Designing a nanobody against a DUF5753 domain-containing protein

The target is a DUF5753 domain-containing protein from Umezawaea.

Target sequence: MFVSDTTVHMNAYMHVPPRAQVGYALTEDDQVEISVGERSRVLDLFDGVTLVFEEHSLEQVVEIMTEALAELRAQRG

Starting nanobody, numbered sequentially along the chain: QVQLQESGGGLVQAGGSLRLSCAASGSDKKIWETDWDRQAPGKQRELVATINQLGNPDYADSVKGRFTISRDNAKNTVYLQMNSLKPEDTAVYYCNAFMGESFRNARSYWGQGTQVTVSS

Here is the predicted structure of the unmutated complex.
């Protein structure tokens, strides 16, 4: 990966509402797609966001999300 | 080629039970959700029950407490257990699955429907 002075950087900030559905699918390249969103019955399509992880990056996400959830629950008492 | 096959419909007395099955064949695609819809004569099709990839169900108010949706992932089969049936449950019941190899290109697959008739 090359970083240059003209590189456009993206910072996405998304709310995942309580009713959002979560699912996964495995790819042929030993990666997993994690999808957050919903089926649109009217449009017959998936309406949401999909992140693609290889195993190592997925392991890190699982660890940090597990820690975050535990902290969130402890904060509420 | 993905095929959905409903079964388990029929004629039953009020207060009775039926179990509908929806088997998906010919596919290794991931299912995002599977729904049961129904359409009674002269009425619009309505969503009855849904089950998502995590196995969490949801139900129309008119069937809560009487119907149970479940899934057997090993068989790619979704069930609708219908108890305490009423004449107003009479309809053609349709299975539909929203599925694909990737959810970015998922689409709906529909069965042909199975008739449920509840006599008074």
């Amino acid at each position: 990966m090359f970083v240059s002075d003209t590189t456009v950087h993206m910072n996405a900030y998304m709310h995942v509402p309580p009713r959002a559905q979560v699912g996964y699918a495995l790819t042929e390249d030993d990666q997993v797609e994690i999808s957050v969103g919903e089926r649109s019955r009217v449009l017959d399509l998936f309406d949401g966001v999909t992140l693609v992880f290889e195993e190592h990056s997925l392991e890190q996400v699982v660890e940090i999300m597990t820690e975050a959830l535990a902290e969130l629950r402890a904060q509420r008492g | 080629q993905v095929q959905l096959q409903e079964s388990g419909g029929g004629l039953v007395q009020a207060g009775g039970s039926l179990r509908l099955s929806c088997a998906a064949s010919g596919s290794d695609k991931k299912i995002w959700e599977t729904d049961w819809d129904r359409q009674a004569p002269g009425k619009q099709r309505e969503l009855v029950a849904t089950i998502n990839q995590l196995g969490n169900p949801d139900y129309a108010d008119s069937v809560k407490g009487r119907f149970t949706i479940s899934r057997d992932n090993a068989k790619n089969t979704v069930y609708l257990q219908m108890n305490s049936l009423k004449p107003e449950d009479t309809a053609v019941y349709y299975c539909n699955a929203f599925m694909g190899e990737s959810f970015r290109n998922a689409r709906s697959y529909w069965g042909q429907g199975t008739q449920v008739t509840v006599s008074s």

All structures and effects below are computed predictions, not experimental measurements.

Here is the call for N96Q+S102R: predicted binding is down from the starting design, which remains our reference. In CDR3, Q96 keeps the hydrogen bond to target R39 and adds one to R41, while R102 replaces a hydrogen bond to target E33 with salt bridges to D29 and E33. However, binder W32 in CDR1 loses its packing on target Q21, V22 and G37, which may outweigh those polar gains.

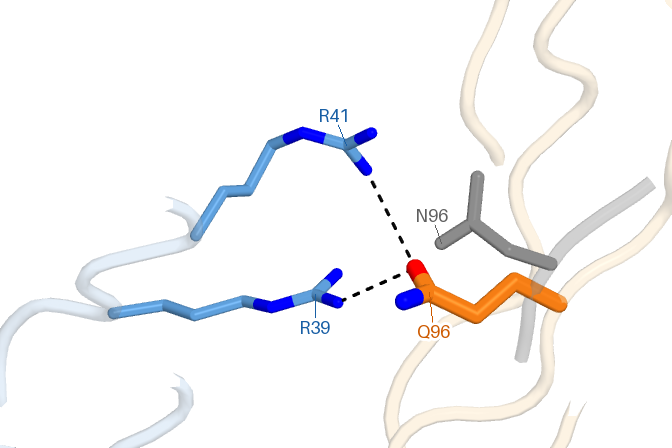
N96Q beside target R39 and R41, with the old side chain gray, the new one orange and target residues blue. The close-ups each come from a single predicted structure, whose polar contacts are dashed; the description keeps to bonds found in a majority of the models.

The predicted affinity conferred by K30W+L54W+E101F trails that of the reference. Originally, K30 in CDR1 packs on target A25, while L54 in CDR2 grazes V22 and E101 in CDR3 grazes A25 and L26. The variant has no reliable pose, so we cannot tell which aromatic replacement is responsible.

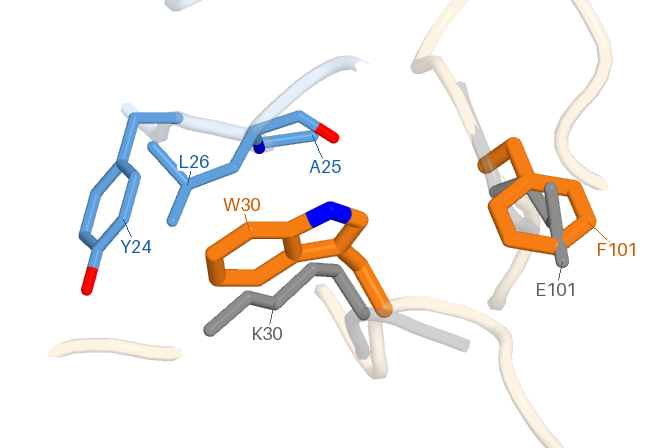
K30W and E101F laid onto the earlier design's pose, near target Y24, A25 and L26.

S102Y+R107N on the binder: predicted binding is down versus the reference. Tyrosine gives up the serine's hydrogen bond to target E33, while N107 in CDR3 packs on target D44, which the arginine only brushed. The pose shifts, and binder K30 and W32 lose packing along the target's Q21–A25 stretch. A large ring may fit poorly at 102.

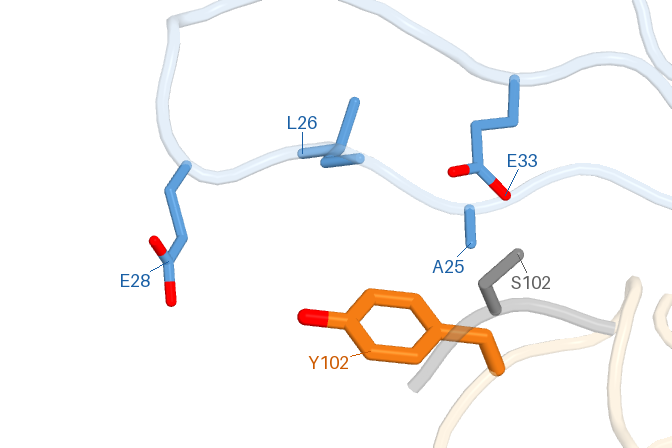
S102Y near target A25, L26, E28 and E33.

For L54V+S102G, the call is that predicted binding is flat, and the reference stays. Valine, like leucine, only skims target V22. Glycine removes the hydrogen bond to target E33, and binder K30 gains packing on Y24. That hydrogen bond therefore seems dispensable, and small size may matter more at 102.

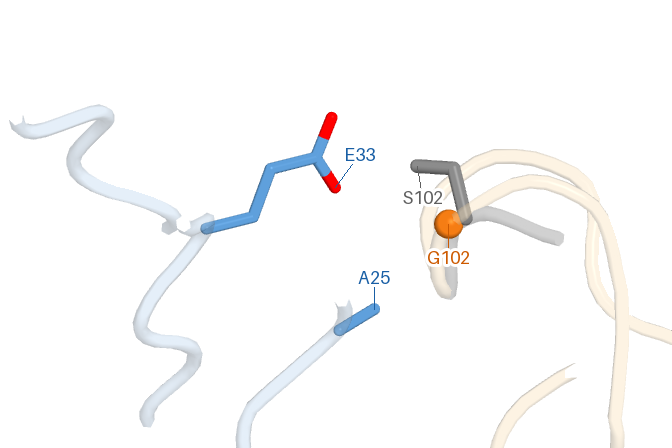
S102G near target A25 and E33.

The modelled affinity of F98Y+R104L+R107K falls below that of the reference. F98 in CDR3 packs on target R39, D44, L45 and F46, whereas tyrosine keeps only R39. L104 trades a salt bridge with target E33 for packing on F46, K107 rests on D44, and the pose moves. An added hydroxyl may suit this largely greasy patch poorly, but the lost salt bridge could matter as much.

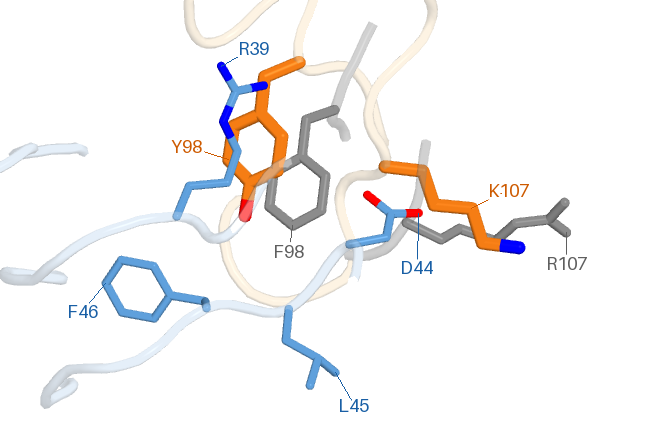
F98Y and R107K with target R39, D44, L45 and F46.

K30R+E33S on the binder: expected binding is weaker than the reference's. Binder E33 in CDR1 packs on target R39 and forms a salt bridge with it. The short, neutral serine instead hydrogen-bonds to target Q21. R30 finds no lasting contact, and binder W32 leaves Q21, V22 and S35 while gaining A25. The new bond apparently does not repay these losses.

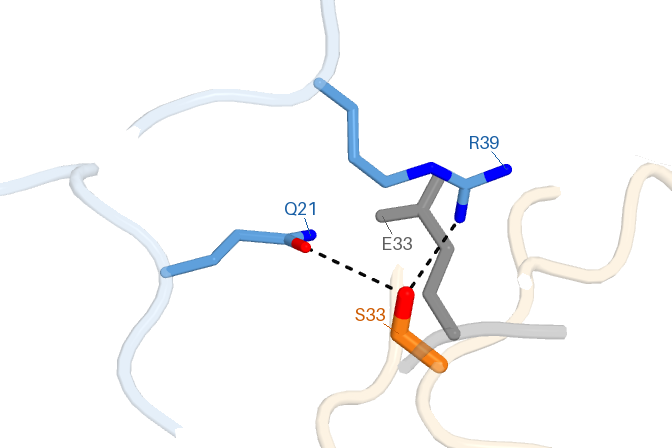
E33S with target Q21 and R39.

Here is the call for E33S+Q53H: predicted binding is sharply down. Besides removing the acid that pairs with target R39, this variant replaces Q53 in CDR2, which packs on target G23 and Y24 and hydrogen-bonds to the Y24 backbone. No trustworthy pose emerges. Disturbing both anchors together may be too much.

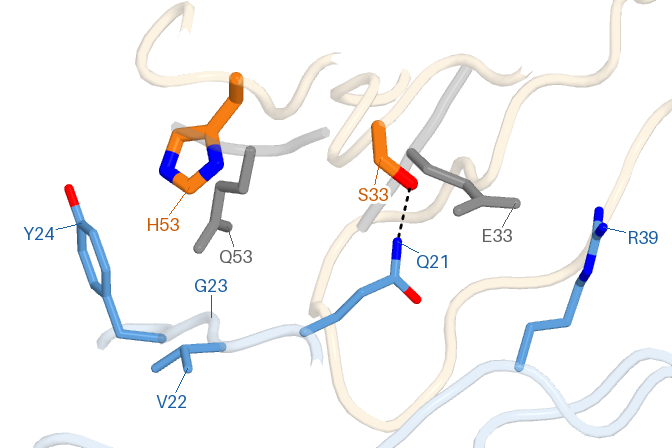
Q53H and E33S with target Q21, V22, G23, Y24 and R39.

The predicted affinity from W32S+D35A+N96Q is lower than the reference's. W32 covers target Q21, V22, G23, S35, G37 and F46, a surface serine cannot span. Alanine removes the salt bridges from binder D35 in CDR1 to target R39 and R41, and Q96 bonds to R41 instead of R39. The pose shifts, plausibly because both broad packing and charge pairing are gone.

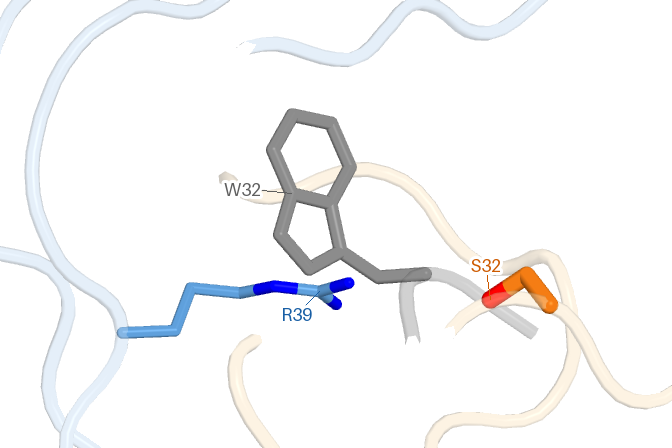
W32S near target R39, with the old binder laid onto the new pose.

E33D+S102N+R107F on the binder: computed binding is down against the reference. Aspartate keeps the charge that pairs with target R39 but has less reach. The other mutations alter the hydrogen-bonding partner of target E33 and put a ring near D44. Without a dependable pose, the cause stays open.

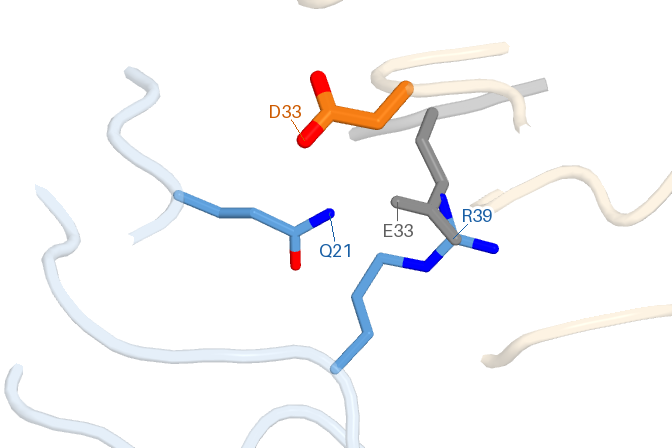
E33D with target Q21 and R39.

The call for K30W+F98I is that predicted binding is about level, so the reference is kept. W30 loses the lysine's contact with target A25. I98 still packs on R39 and L45, though not on D44 or F46. Binder F103 gains contacts with target E33 and S35, while binder S108 loses some hydrogen bonding. It seems that 30 tolerates change and that a nonpolar side chain at 98 need not be aromatic.

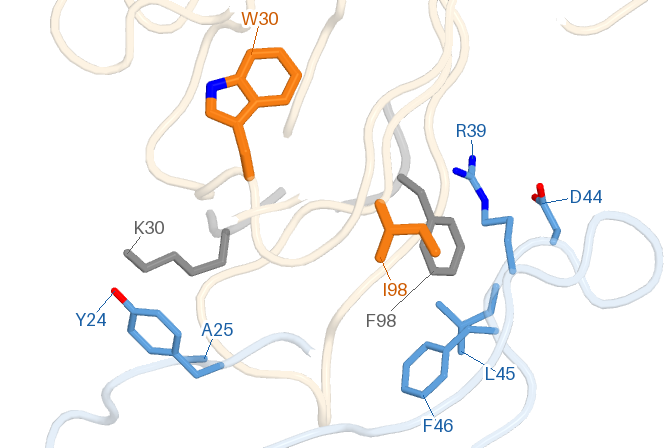
F98I and K30W with target Y24, A25, R39, D44, L45 and F46.

The expected affinity of K30R+E33S+Q53N trails that of the reference. The residues replaced contact target A25, R39 and the G23–Y24 strand, respectively, and the variant has no well-defined pose. K30R+E33S already loses ground alone, so this says little about asparagine at 53.

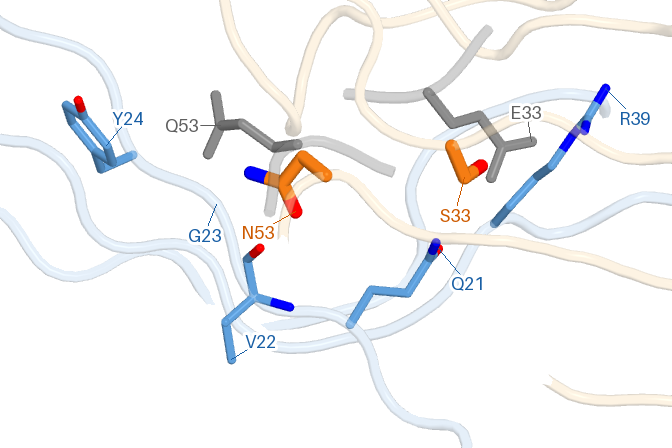
Q53N and E33S with target Q21, V22, G23, Y24 and R39.

D28S+E33N+F103L on the binder: predicted binding is up, and this becomes the reference. Position 28 in CDR1 has no stable contact either way. N33 exchanges the salt bridge with target R39 for a hydrogen bond to Q21. In CDR3, L103 keeps the phenylalanine's contact with target F46 but packs on Q21 and S35 instead of Y24. Binder Q53 and the W32 backbone now also bond to Q21, although W32 loses some packing. The gain may come from this network around the Q21 amide, which can both donate and accept hydrogen bonds, but no mutation is isolated.

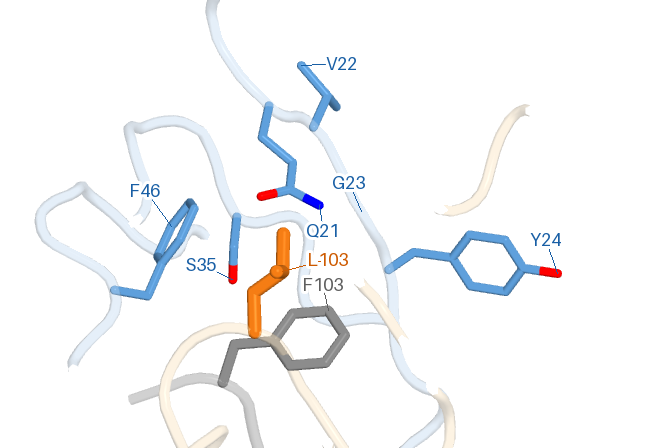
F103L with target Q21, V22, G23, Y24, S35 and F46.

Here is the call for K30F+R107H+S108W: predicted binding is down from the new reference. Locally, things look good: F30 packs on target A25 and L26, and H107 hydrogen-bonds to D44. W108 in CDR3 trades the serine's side-chain bonds to R39 and D44 for packing on R39 and R41 and bonds to the target backbone. Yet binder W32 and N33 lose their bonds to Q21, and binder D35 loses R39. The added bulk seems to displace more valuable contacts.

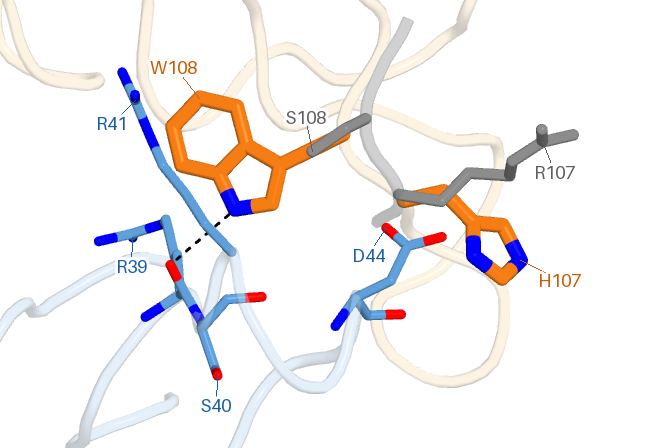
S108W and R107H with target R39, S40, R41 and D44.

The predicted affinity conferred by F98N+L103I+S108N falls far short of the reference's. Polar N98 leaves target L45 and F46 and bonds to Q21. I103 moves off Q21 toward G23 and Y24, while N108 keeps the bonds to R39 and D44. Binder W32 and N33 again let go of Q21. Losing both that network and the nonpolar cover from 98 is a likely explanation.

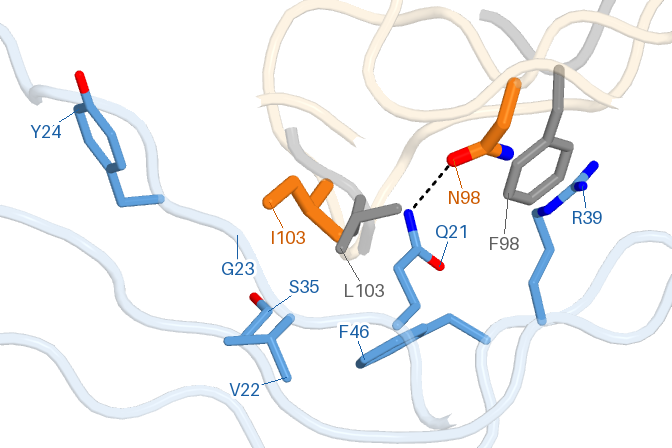
L103I and F98N with target Q21, V22, G23, Y24, S35, R39 and F46.

Q53N+R107K on the binder: modelled binding is up, and the variant takes over as the reference. The shorter amide at 53 makes the same hydrogen bonds, to target Q21 and the V22 backbone. Lysine, like arginine, hardly reaches D44, and binder D58 loses a salt bridge to target R19. These contacts do not explain the gain.

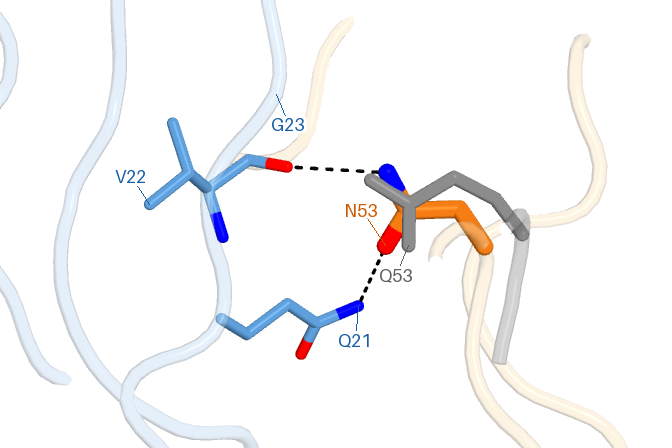
Q53N with target Q21, V22 and G23.

For N33S+N56I+R104P, the call is that predicted binding is down. Serine loses the asparagine's bond to target Q21 and its packing on R39. Proline, which is uncharged and constrains the loop, gives up the salt bridge to target E33 and most contact with T50. Position 56 in CDR2 stays clear of the target, so the other mutations are the likelier causes.

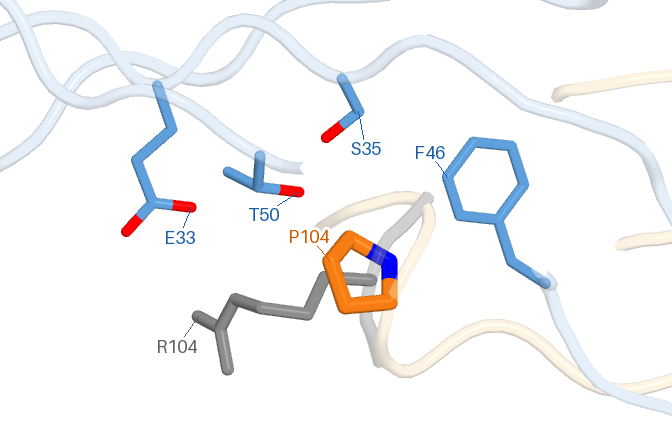
R104P with target E33, S35, F46 and T50.

The computed affinity of N56I+P57I+S108T exceeds that of the reference, and all these mutations carry forward. CDR2 positions 56 and 57 previously made no steady contact. Now I56 packs on target R19, and the I57 backbone hydrogen-bonds to it. Since N56I made no such contact in the previous variant, removing the rigid proline, which lacks a backbone NH, may let the loop engage. T108 retains a hydroxyl and the bonds to target R39 and D44.

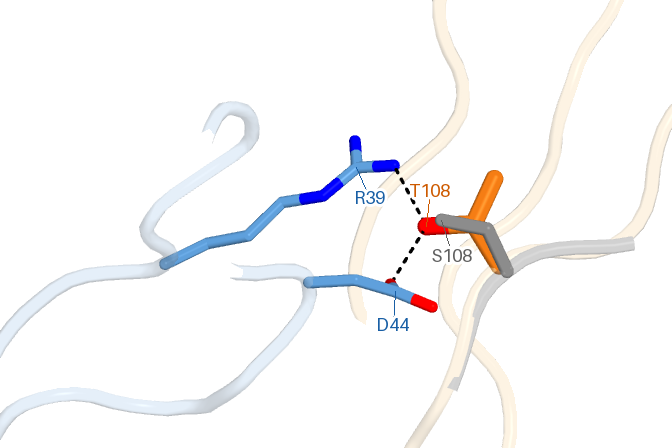
S108T with target R39 and D44.

K30R+N33S+D35L on the binder: predicted binding is far below the reference. R30 keeps the lysine's bond to the target Y24 backbone, while S33 bonds to R39 instead of Q21. L35 packs on target R41 but cannot replace the aspartate's salt bridges to R39 and R41, and framework L47 of the binder loses R41 too. Removing an acid beside these arginines is probably costly, especially with the Q21 network weakened.

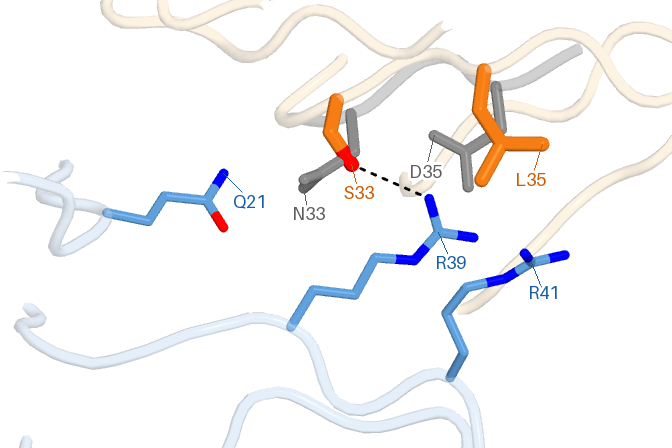
N33S and D35L with target Q21, R39 and R41.

The best design overall thus carries D28S+E33N+Q53N+N56I+P57I+F103L+R107K+S108T. It is predicted to bind far better than the start, with moderate confidence in the modelled interface.

Final sequence: QVQLQESGGGLVQAGGSLRLSCAASGSSKKIWNTDWDRQAPGKQRELVATINNLGIIDYADSVKGRFTISRDNAKNTVYLQMNSLKPEDTAVYYCNAFMGESLRNAKTYWGQGTQVTVSS

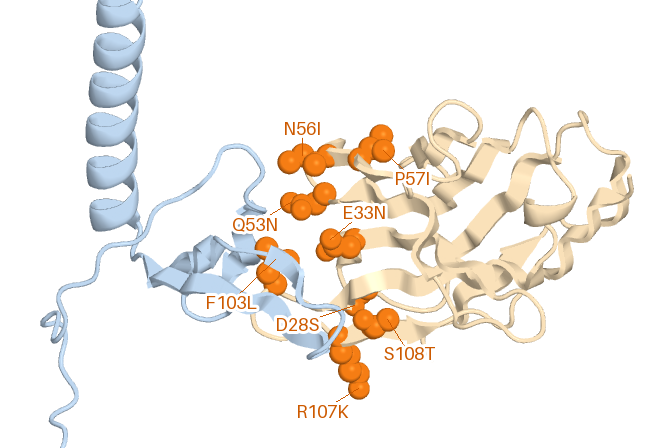
The final complex, with the target pale blue, the binder pale orange and side chains that differ from the start as orange spheres.

What does this target want? Since mutations always come in groups, the lessons for single positions are inferences. The predictions favor acids at binder 35 and 37 facing target R39 and R41, supported by N96 and a small hydroxyl side chain at 108 that links R39 and D44. They favor hydrogen bonds around target Q21, from asparagines at 33 and 53 and the backbone of W32, whose ring lies on G23. Nonpolar F98 and L103 cover the target's L45–F46 patch, R104 pairs with target E33, and binder I56, I57 and D58 engage target R19.

The predictions disfavor serine at 33, polar groups at 98, side chains larger than serine at 102, and removal of W32, D35 or R104. Above all, they argue against adding bulk for extra contacts when it displaces the hydrogen bonds to target Q21 or the salt bridges to R39 and R41.